# Reading a nanobody interface on an Alistipes peptidase domain

How can a binder cover exposed hydrophobic side chains while satisfying the charges and backbone groups around them? That is the problem at this site on the Peptidase S24/S26A/S26B/S26C domain-containing protein from Alistipes, approached here with a nanobody. Every structure and every effect on binding below is predicted by computation, not measured.

Target sequence: MLKESTDATVPHNRIRYWVDVDATAGGITLFDDQVTTKYIDLDIPEFRDCTDAVNLYGDSMLPLYKSGQIIILKEWMESFIDYGNVYLVITKRGNRMVKYLRKGSDAQHVLCVSENKDFDPFEIEKEDILRLYLVKGGISKNTL

Starting nanobody: EVQLVESGGGLVQAGGSLRLSCVASGIAISILIIAWYRQPPGNERDWVATIFKEEIHYADSVKGRFTVSRDNAKNTLYLQMNSLEPEDTATYYCWDVMNQIWGQGTLVTVSS

Predicted complex (target, then binder):
């Protein structure tokens, strides 16, 4: 289903960060009025065109993105894929993964490629994609 | 703690019907990408259906027999299961895709 252009009327200076409650006990402070939801609103001027943020899990995008890092997302509203970019991919089966998307073996497939060479590329059918979010950046904490 | 809680499971004869519920707490169900999964005894979890906004997708094995619906006022997702068969026996879970959270599960047993 194509998204209406009216999706662009949502205020883009508010990013919905999908927060794991257990992760907030480890150092992220929430305001009380935001604890009753699974997300908090972020206002990050550099990412005004972005819609969502999530924590990345796993090592498949190392060294570009570290496990636990917050990644900043723009919901991809186009009917085409801008190949060569990093996307958060939501499949119809409810899988969530972060990959480079490249052209697949034919027009019905897309190749999912990890930044980490220890992870093999694989194809998925475009029909299996529910939503794409373009990864626009990340937030990480340096330990030294 | 924010949770998804399934209910409505039980024992039913083949050909019968059940309606399962998944109640969300701490978050509005209307904004979620939610899937139903099931885990047959001794097997891996199998995808059943996904809903996001007006978009609903079903596994081929349940198309035409199972229907997903949502009641935003009750913050509840439903799975209506008709024409049940013994192979539908499983623990049924709801899954919050963006938050990566499983519900506790509800057992459905379909006797022949």

Numbering is sequential along each chain and follows no antibody scheme. Each trial makes swaps in the parent sequence, the best design so far, and is compared with it.

## Across the three binding loops

Trial 1. Binder Gly26 shares a backbone hydrogen bond with target Thr37, while binder Ile33 and Ile101 touch target Ile90 and Lys38, respectively. What is the predicted effect of p.Gly26Val/p.Ile33Gln/p.Ile101Phe on binding?

Result: Strongly negative. No reliable placement of the nanobody emerges, so contacts cannot explain the loss. Polar glutamine may suit target Ile90 poorly, but any of the swaps could be responsible.

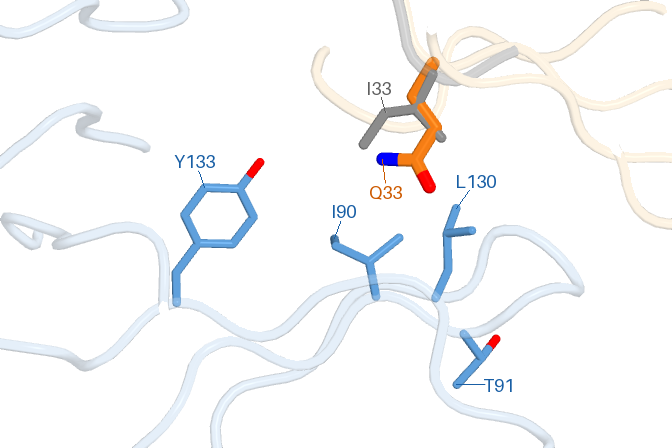
The swap p.Ile33Gln is overlaid on the parent pose near target Ile90 and Leu130, with the old side chain gray, the new one orange and target residues blue. Here and below, any dashes link polar atoms that lie close in one sampled model; the text counts only contacts that most of the models share.

Trial 2. Binder Ile27 in CDR1 lies against target Trp18 and Lys38, and Phe52 in CDR2 against target Arg131. Does p.Ile27Leu/p.Phe52Val leave binding intact?

Result: No, it is predicted to impair binding. The leucine trades target Trp18 for Thr37 and Tyr39, and the valine touches target Leu130 and Arg131. Binder Glu55 and Met98 each lose a contact, suggesting a poorer overall fit.

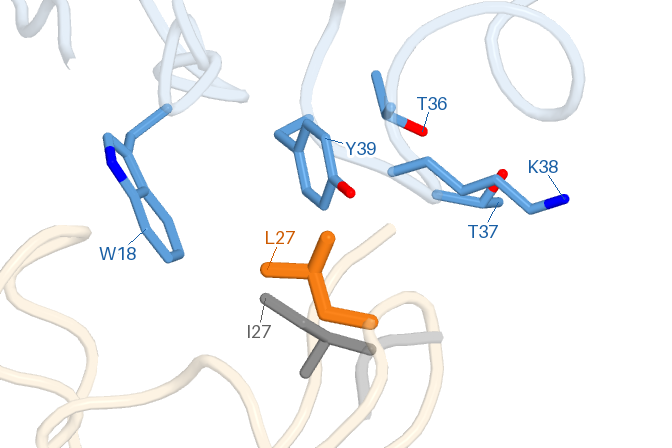
The swap p.Ile27Leu is shown with target Trp18, Thr37, Lys38 and Tyr39.

Trial 3. Binder Glu54 has no lasting contact, Asp96 grazes target Lys38, and Val97 rests on target Ile90 and Gly94. Is p.Glu54Gln/p.Asp96Gly/p.Val97Gly positive, negative or null for predicted affinity?

Result: Strongly negative, most likely. The nanobody shifts, its Gly97 only brushes target Arg96, and its Trp95 loses a hydrogen bond to target Gly94. Adjacent glycines may remove packing and loosen CDR3.

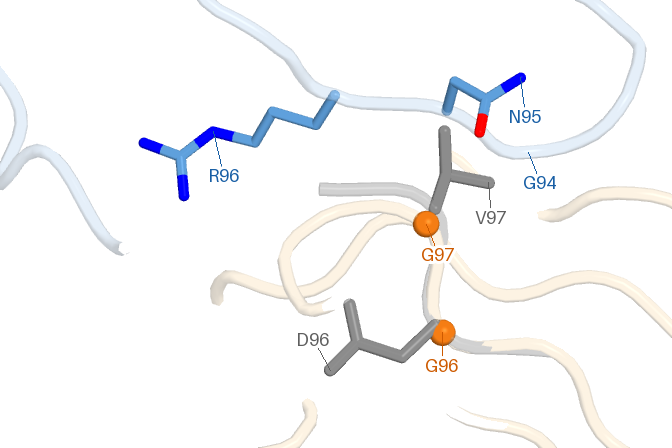
The swaps p.Asp96Gly/p.Val97Gly appear near target Gly94, Asn95 and Arg96, with the old binder overlaid on the new pose.

## CDR3 near target Ile90 and Lys38

Trial 4. Binder Val97 offers a small nonpolar surface to target Ile90 and Gly94. What is the predicted effect of p.Val97Glu on binding?

Result: Negative. The glutamate still touches target Ile90 and forms a salt bridge and a backbone hydrogen bond with target Arg96, but CDR1 and CDR2 lose contacts. Stripping water from a carboxylate here probably costs more than the ion pair repays.

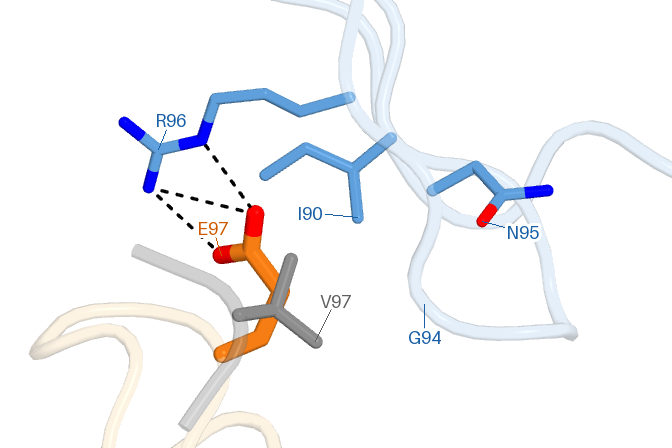
The swap p.Val97Glu is shown among target Ile90, Gly94, Asn95 and Arg96.

Trial 5. Binder Ile101 leans on target Lys38. Does p.Ile101Asp leave binding intact?

Result: Yes, and predicted binding improves, so Asp101 enters the parent sequence. It forms a salt bridge with target Lys38, which binder Leu32 and Asp96 now also pack against. Binder Asn99 gains a hydrogen bond to target Val19, while Gly26 loses its bond to target Thr37. Pairing the lysine's charge plausibly organizes this region.

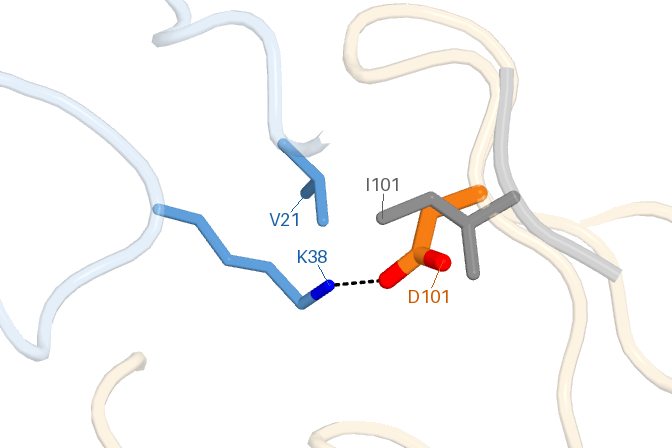
The swap p.Ile101Asp is shown beside target Val21 and Lys38.

## Backbone contacts from CDR2 and CDR3

Trial 6. Binder Thr50 hydrogen-bonds to the backbone of target Lys92, and binder Phe52 covers target Arg131. Would you rate p.Thr50Val/p.Phe52Lys positive, negative or null for predicted affinity?

Result: Strongly negative, most likely. The lysine pairs with target Glu75, but the nanobody moves and its Ile33 leaves target Ile90. Valine lacks the hydroxyl for the old hydrogen bond, which may have helped fix the pose.

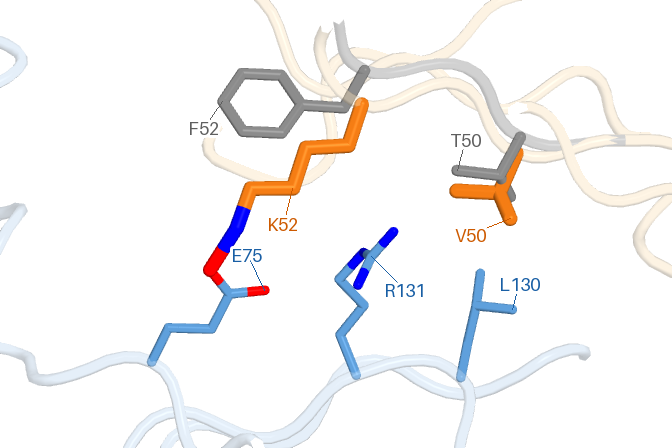
The swaps p.Thr50Val/p.Phe52Lys appear near target Glu75, Leu130 and Arg131, with the old binder overlaid on the new pose.

Trial 7. Binder Asn99 touches target Trp18 and Lys38 and hydrogen-bonds to the target backbone at Val19 and Lys38. What is the predicted effect of p.Asn99Lys on binding?

Result: Negative. The new lysine engages only target Val19, and binder Leu32 and Asp96 stop packing against target Lys38. In this parent sequence, an added positive charge may disturb the network around that target lysine.

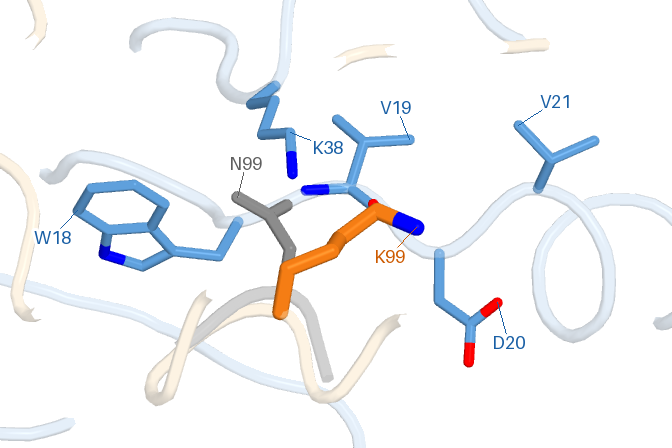
The swap p.Asn99Lys is shown with target Trp18, Val19, Asp20 and Lys38.

Trial 8. Binder Thr50 bonds to the backbone of target Lys92, and binder Asp96 now forms a salt bridge with target Lys38. Does p.Thr50Gln/p.Asp96Gln leave binding intact?

Result: No, predicted binding suffers greatly. In an altered pose, binder Gln50 meets target Leu130 and Gln96 meets target Trp18, while binder Ile31 loses its aromatic partners. Removing both polar anchors probably lets the nanobody slide.

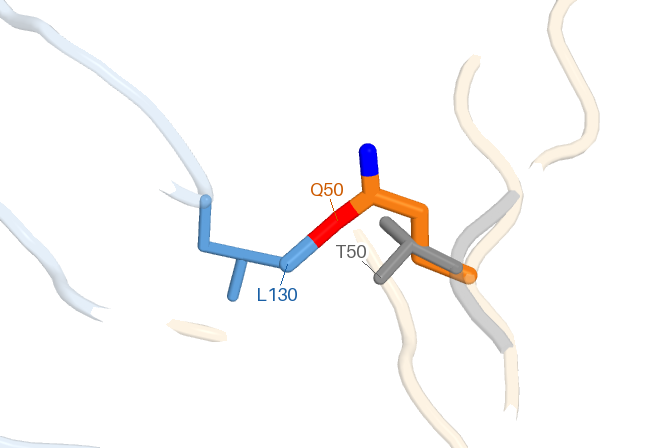
The swap p.Thr50Gln appears beside target Leu130, with the old binder overlaid on the new pose.

## CDR1 and CDR2 near the target's basic side chains

Trial 9. Binder Gly26 skims target Thr36 to Lys38, Ile27 touches target Lys38 and Tyr39, and Lys53 sits near the like charge of target Arg131. Is p.Gly26Leu/p.Ile27Asp/p.Lys53Arg positive, negative or null for predicted affinity?

Result: Positive, most likely, and all three swaps carry forward. The leucine rests on target Thr36, and the aspartate touches target Thr37 and Lys38, hydrogen-bonding to the latter's backbone. The arginine, still near target Arg131, gains a salt bridge to target Glu75. Any of these could contribute.

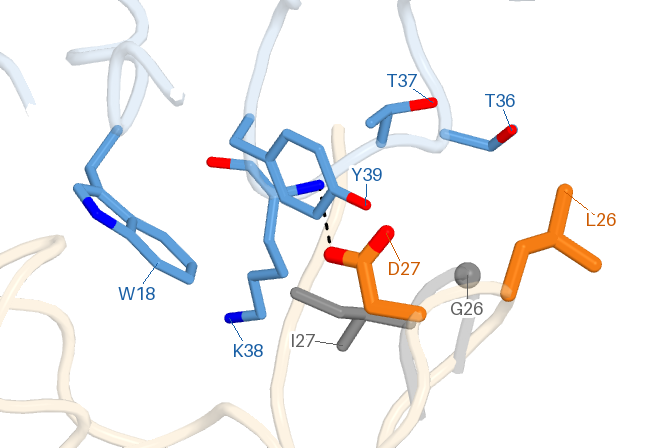
The swaps p.Gly26Leu/p.Ile27Asp are shown along target Thr36, Thr37, Lys38 and Tyr39.

Trial 10. The ring of binder Phe52 lies against target Arg131. What is the predicted effect of p.Phe52His on binding?

Result: Neutral, and the parent sequence keeps phenylalanine. Histidine preserves the packing and adds a hydrogen bond to the same arginine, perhaps just offsetting the cost of burying a more polar ring.

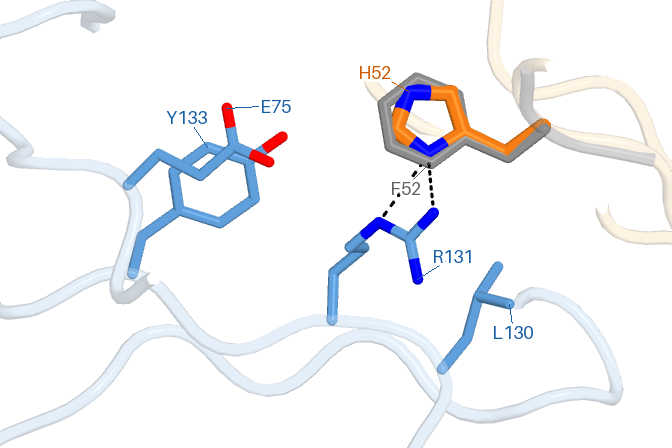
The swap p.Phe52His is shown with target Glu75, Leu130, Arg131 and Tyr133.

## Target Ile90 and the adjoining loop

Trial 11. Binder Val97 still sits on target Ile90 and Gly94. Does p.Val97Arg leave binding intact?

Result: No, predicted binding is severely impaired. There is no trustworthy pose from which to read contacts. Arginine is probably too large here, and target Arg96 may repel it.

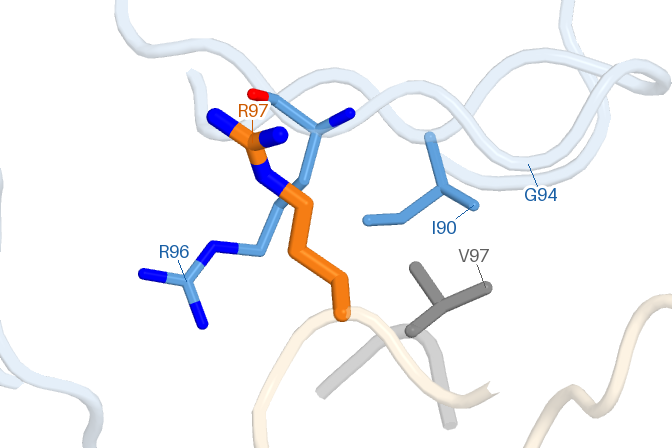
The swap p.Val97Arg is overlaid on the parent pose near target Ile90, Gly94 and Arg96.

Trial 12. Binder Ile33 touches target Ile90, while binder Met98 nestles among target Trp18, Asp52, Leu88 and Tyr133. Would you rate p.Ile33Phe/p.Met98Phe positive, negative or null for predicted affinity?

Result: Strongly negative, most likely. Binder Phe33 adds target Leu130, and Phe98 exchanges target Asp52 and Leu88 for Val54 and Ile90. Meanwhile, binder Asp27 loses its hold on target Lys38. Rigid rings may find local contacts at the expense of the wider fit.

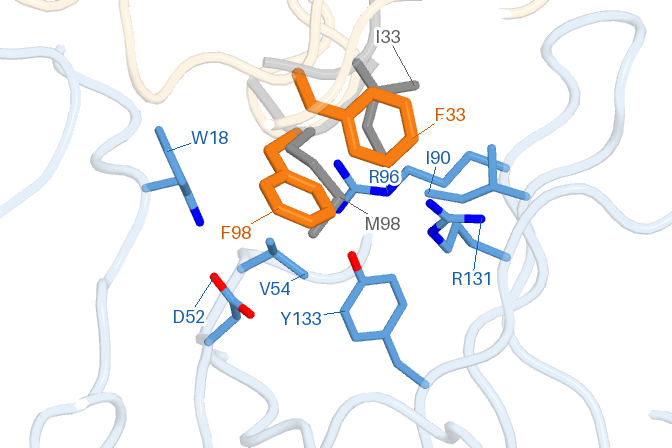
The swaps p.Ile33Phe/p.Met98Phe are shown among target Trp18, Val54, Ile90 and Tyr133.

Trial 13. Binder Leu26 touches target Thr36, Ala35 just reaches target Arg93 and Gly94, and Arg53 pairs with target Glu75. What is the predicted effect of p.Leu26Arg/p.Ala35Lys/p.Arg53Pro on binding?

Result: Strongly negative. The complex is too uncertain to reveal a cause. Lysine may crowd the basic target loop, and proline cannot keep the salt bridge.

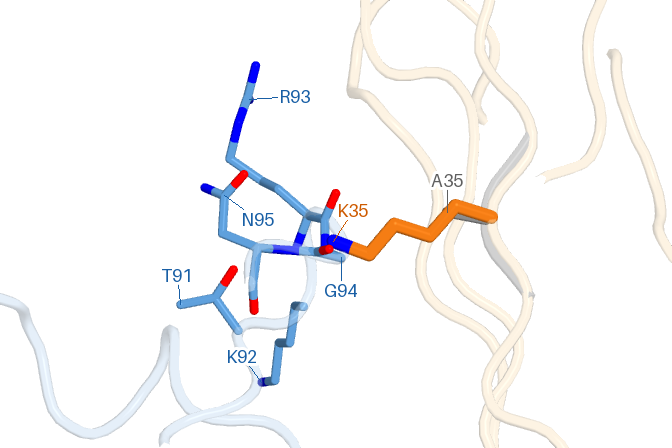
The swap p.Ala35Lys is overlaid on the parent pose beside target Thr91 to Asn95.

## CDR3 and CDR1 around target Trp18

Trial 14. Binder Asn99 contacts target Trp18, Val19 and Lys38, and binder Asp101 pairs with that lysine. Does p.Asn99Lys/p.Asp101Ile leave binding intact?

Result: Yes, and predicted binding improves, so both swaps are kept. Binder Lys99 lies along target Trp18 and Val19, the restored Ile101 meets target Asp20, and Met98 gains target Ile90, while contacts with target Lys38 recede. Lys99 alone was unfavorable earlier, so its value apparently depends on position 101, the swaps from trial 9, or both.

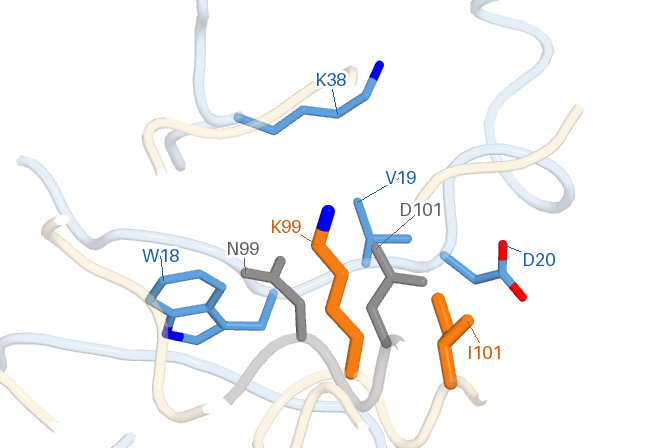
The swaps p.Asn99Lys/p.Asp101Ile are shown with target Trp18, Val19, Asp20 and Lys38.

Trial 15. Binder Asp27 now hydrogen-bonds to target Thr37, and Val97 remains against target Ile90 and Gly94. Is p.Asp27Ile/p.Val97Ile positive, negative or null for predicted affinity?

Result: Strongly negative, most likely. Binder Ile27 touches target Trp18, Lys38 and Tyr39, and Ile97 keeps valine's partners, but binder Met98 loses target Ile90 and Tyr133. The missing hydrogen bond, extra bulk beside the methionine, or both may be responsible.

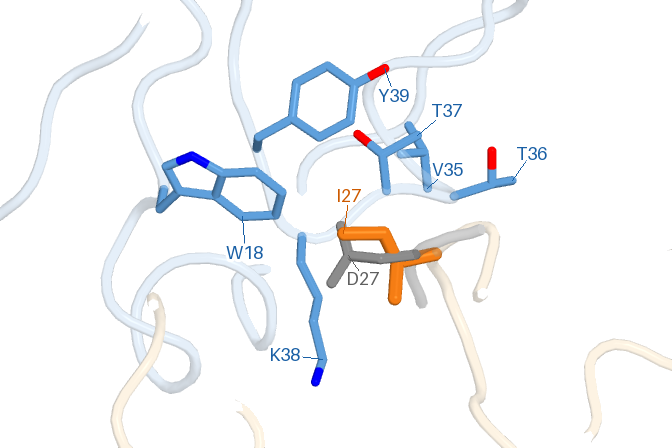
The swap p.Asp27Ile is shown with target Trp18, Thr37, Lys38 and Tyr39.

## The whole interface

The best design comes from trial 14. It differs from the start by p.Gly26Leu/p.Ile27Asp/p.Lys53Arg/p.Asn99Lys and is predicted to bind far better, with a confidently modelled interface.

Final nanobody: EVQLVESGGGLVQAGGSLRLSCVASLDAISILIIAWYRQPPGNERDWVATIFREEIHYADSVKGRFTVSRDNAKNTLYLQMNSLEPEDTATYYCWDVMKQIWGQGTLVTVSS

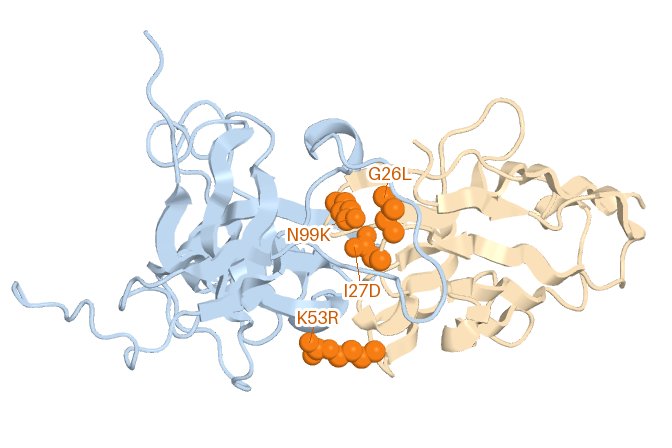
The final complex shows the target in pale blue and the binder in pale orange, with side chains that differ from the start as orange spheres.

The predictions favor a modestly sized nonpolar core: binder Ile33 and Val97 on target Ile90, and flexible Met98 among target Trp18, Leu88, Ile90 and Tyr133. Beside it, binder Tyr37, Trp47, Thr50 and Trp95 supply hydrogen bonds to the target backbone from Lys92 to Gly94.

At the edges, they favor a ring at binder position 52, either phenylalanine or histidine, and Leu26, Asp27 and Arg53 as a group. Binder positions 99 and 101 are best chosen together, with lysine and isoleucine preferred in the final background.

They disfavor charge at binder position 97, along with combinations that enlarge or hollow out the core or replace Thr50. A new salt bridge is not enough to raise predicted affinity when the surrounding fit suffers.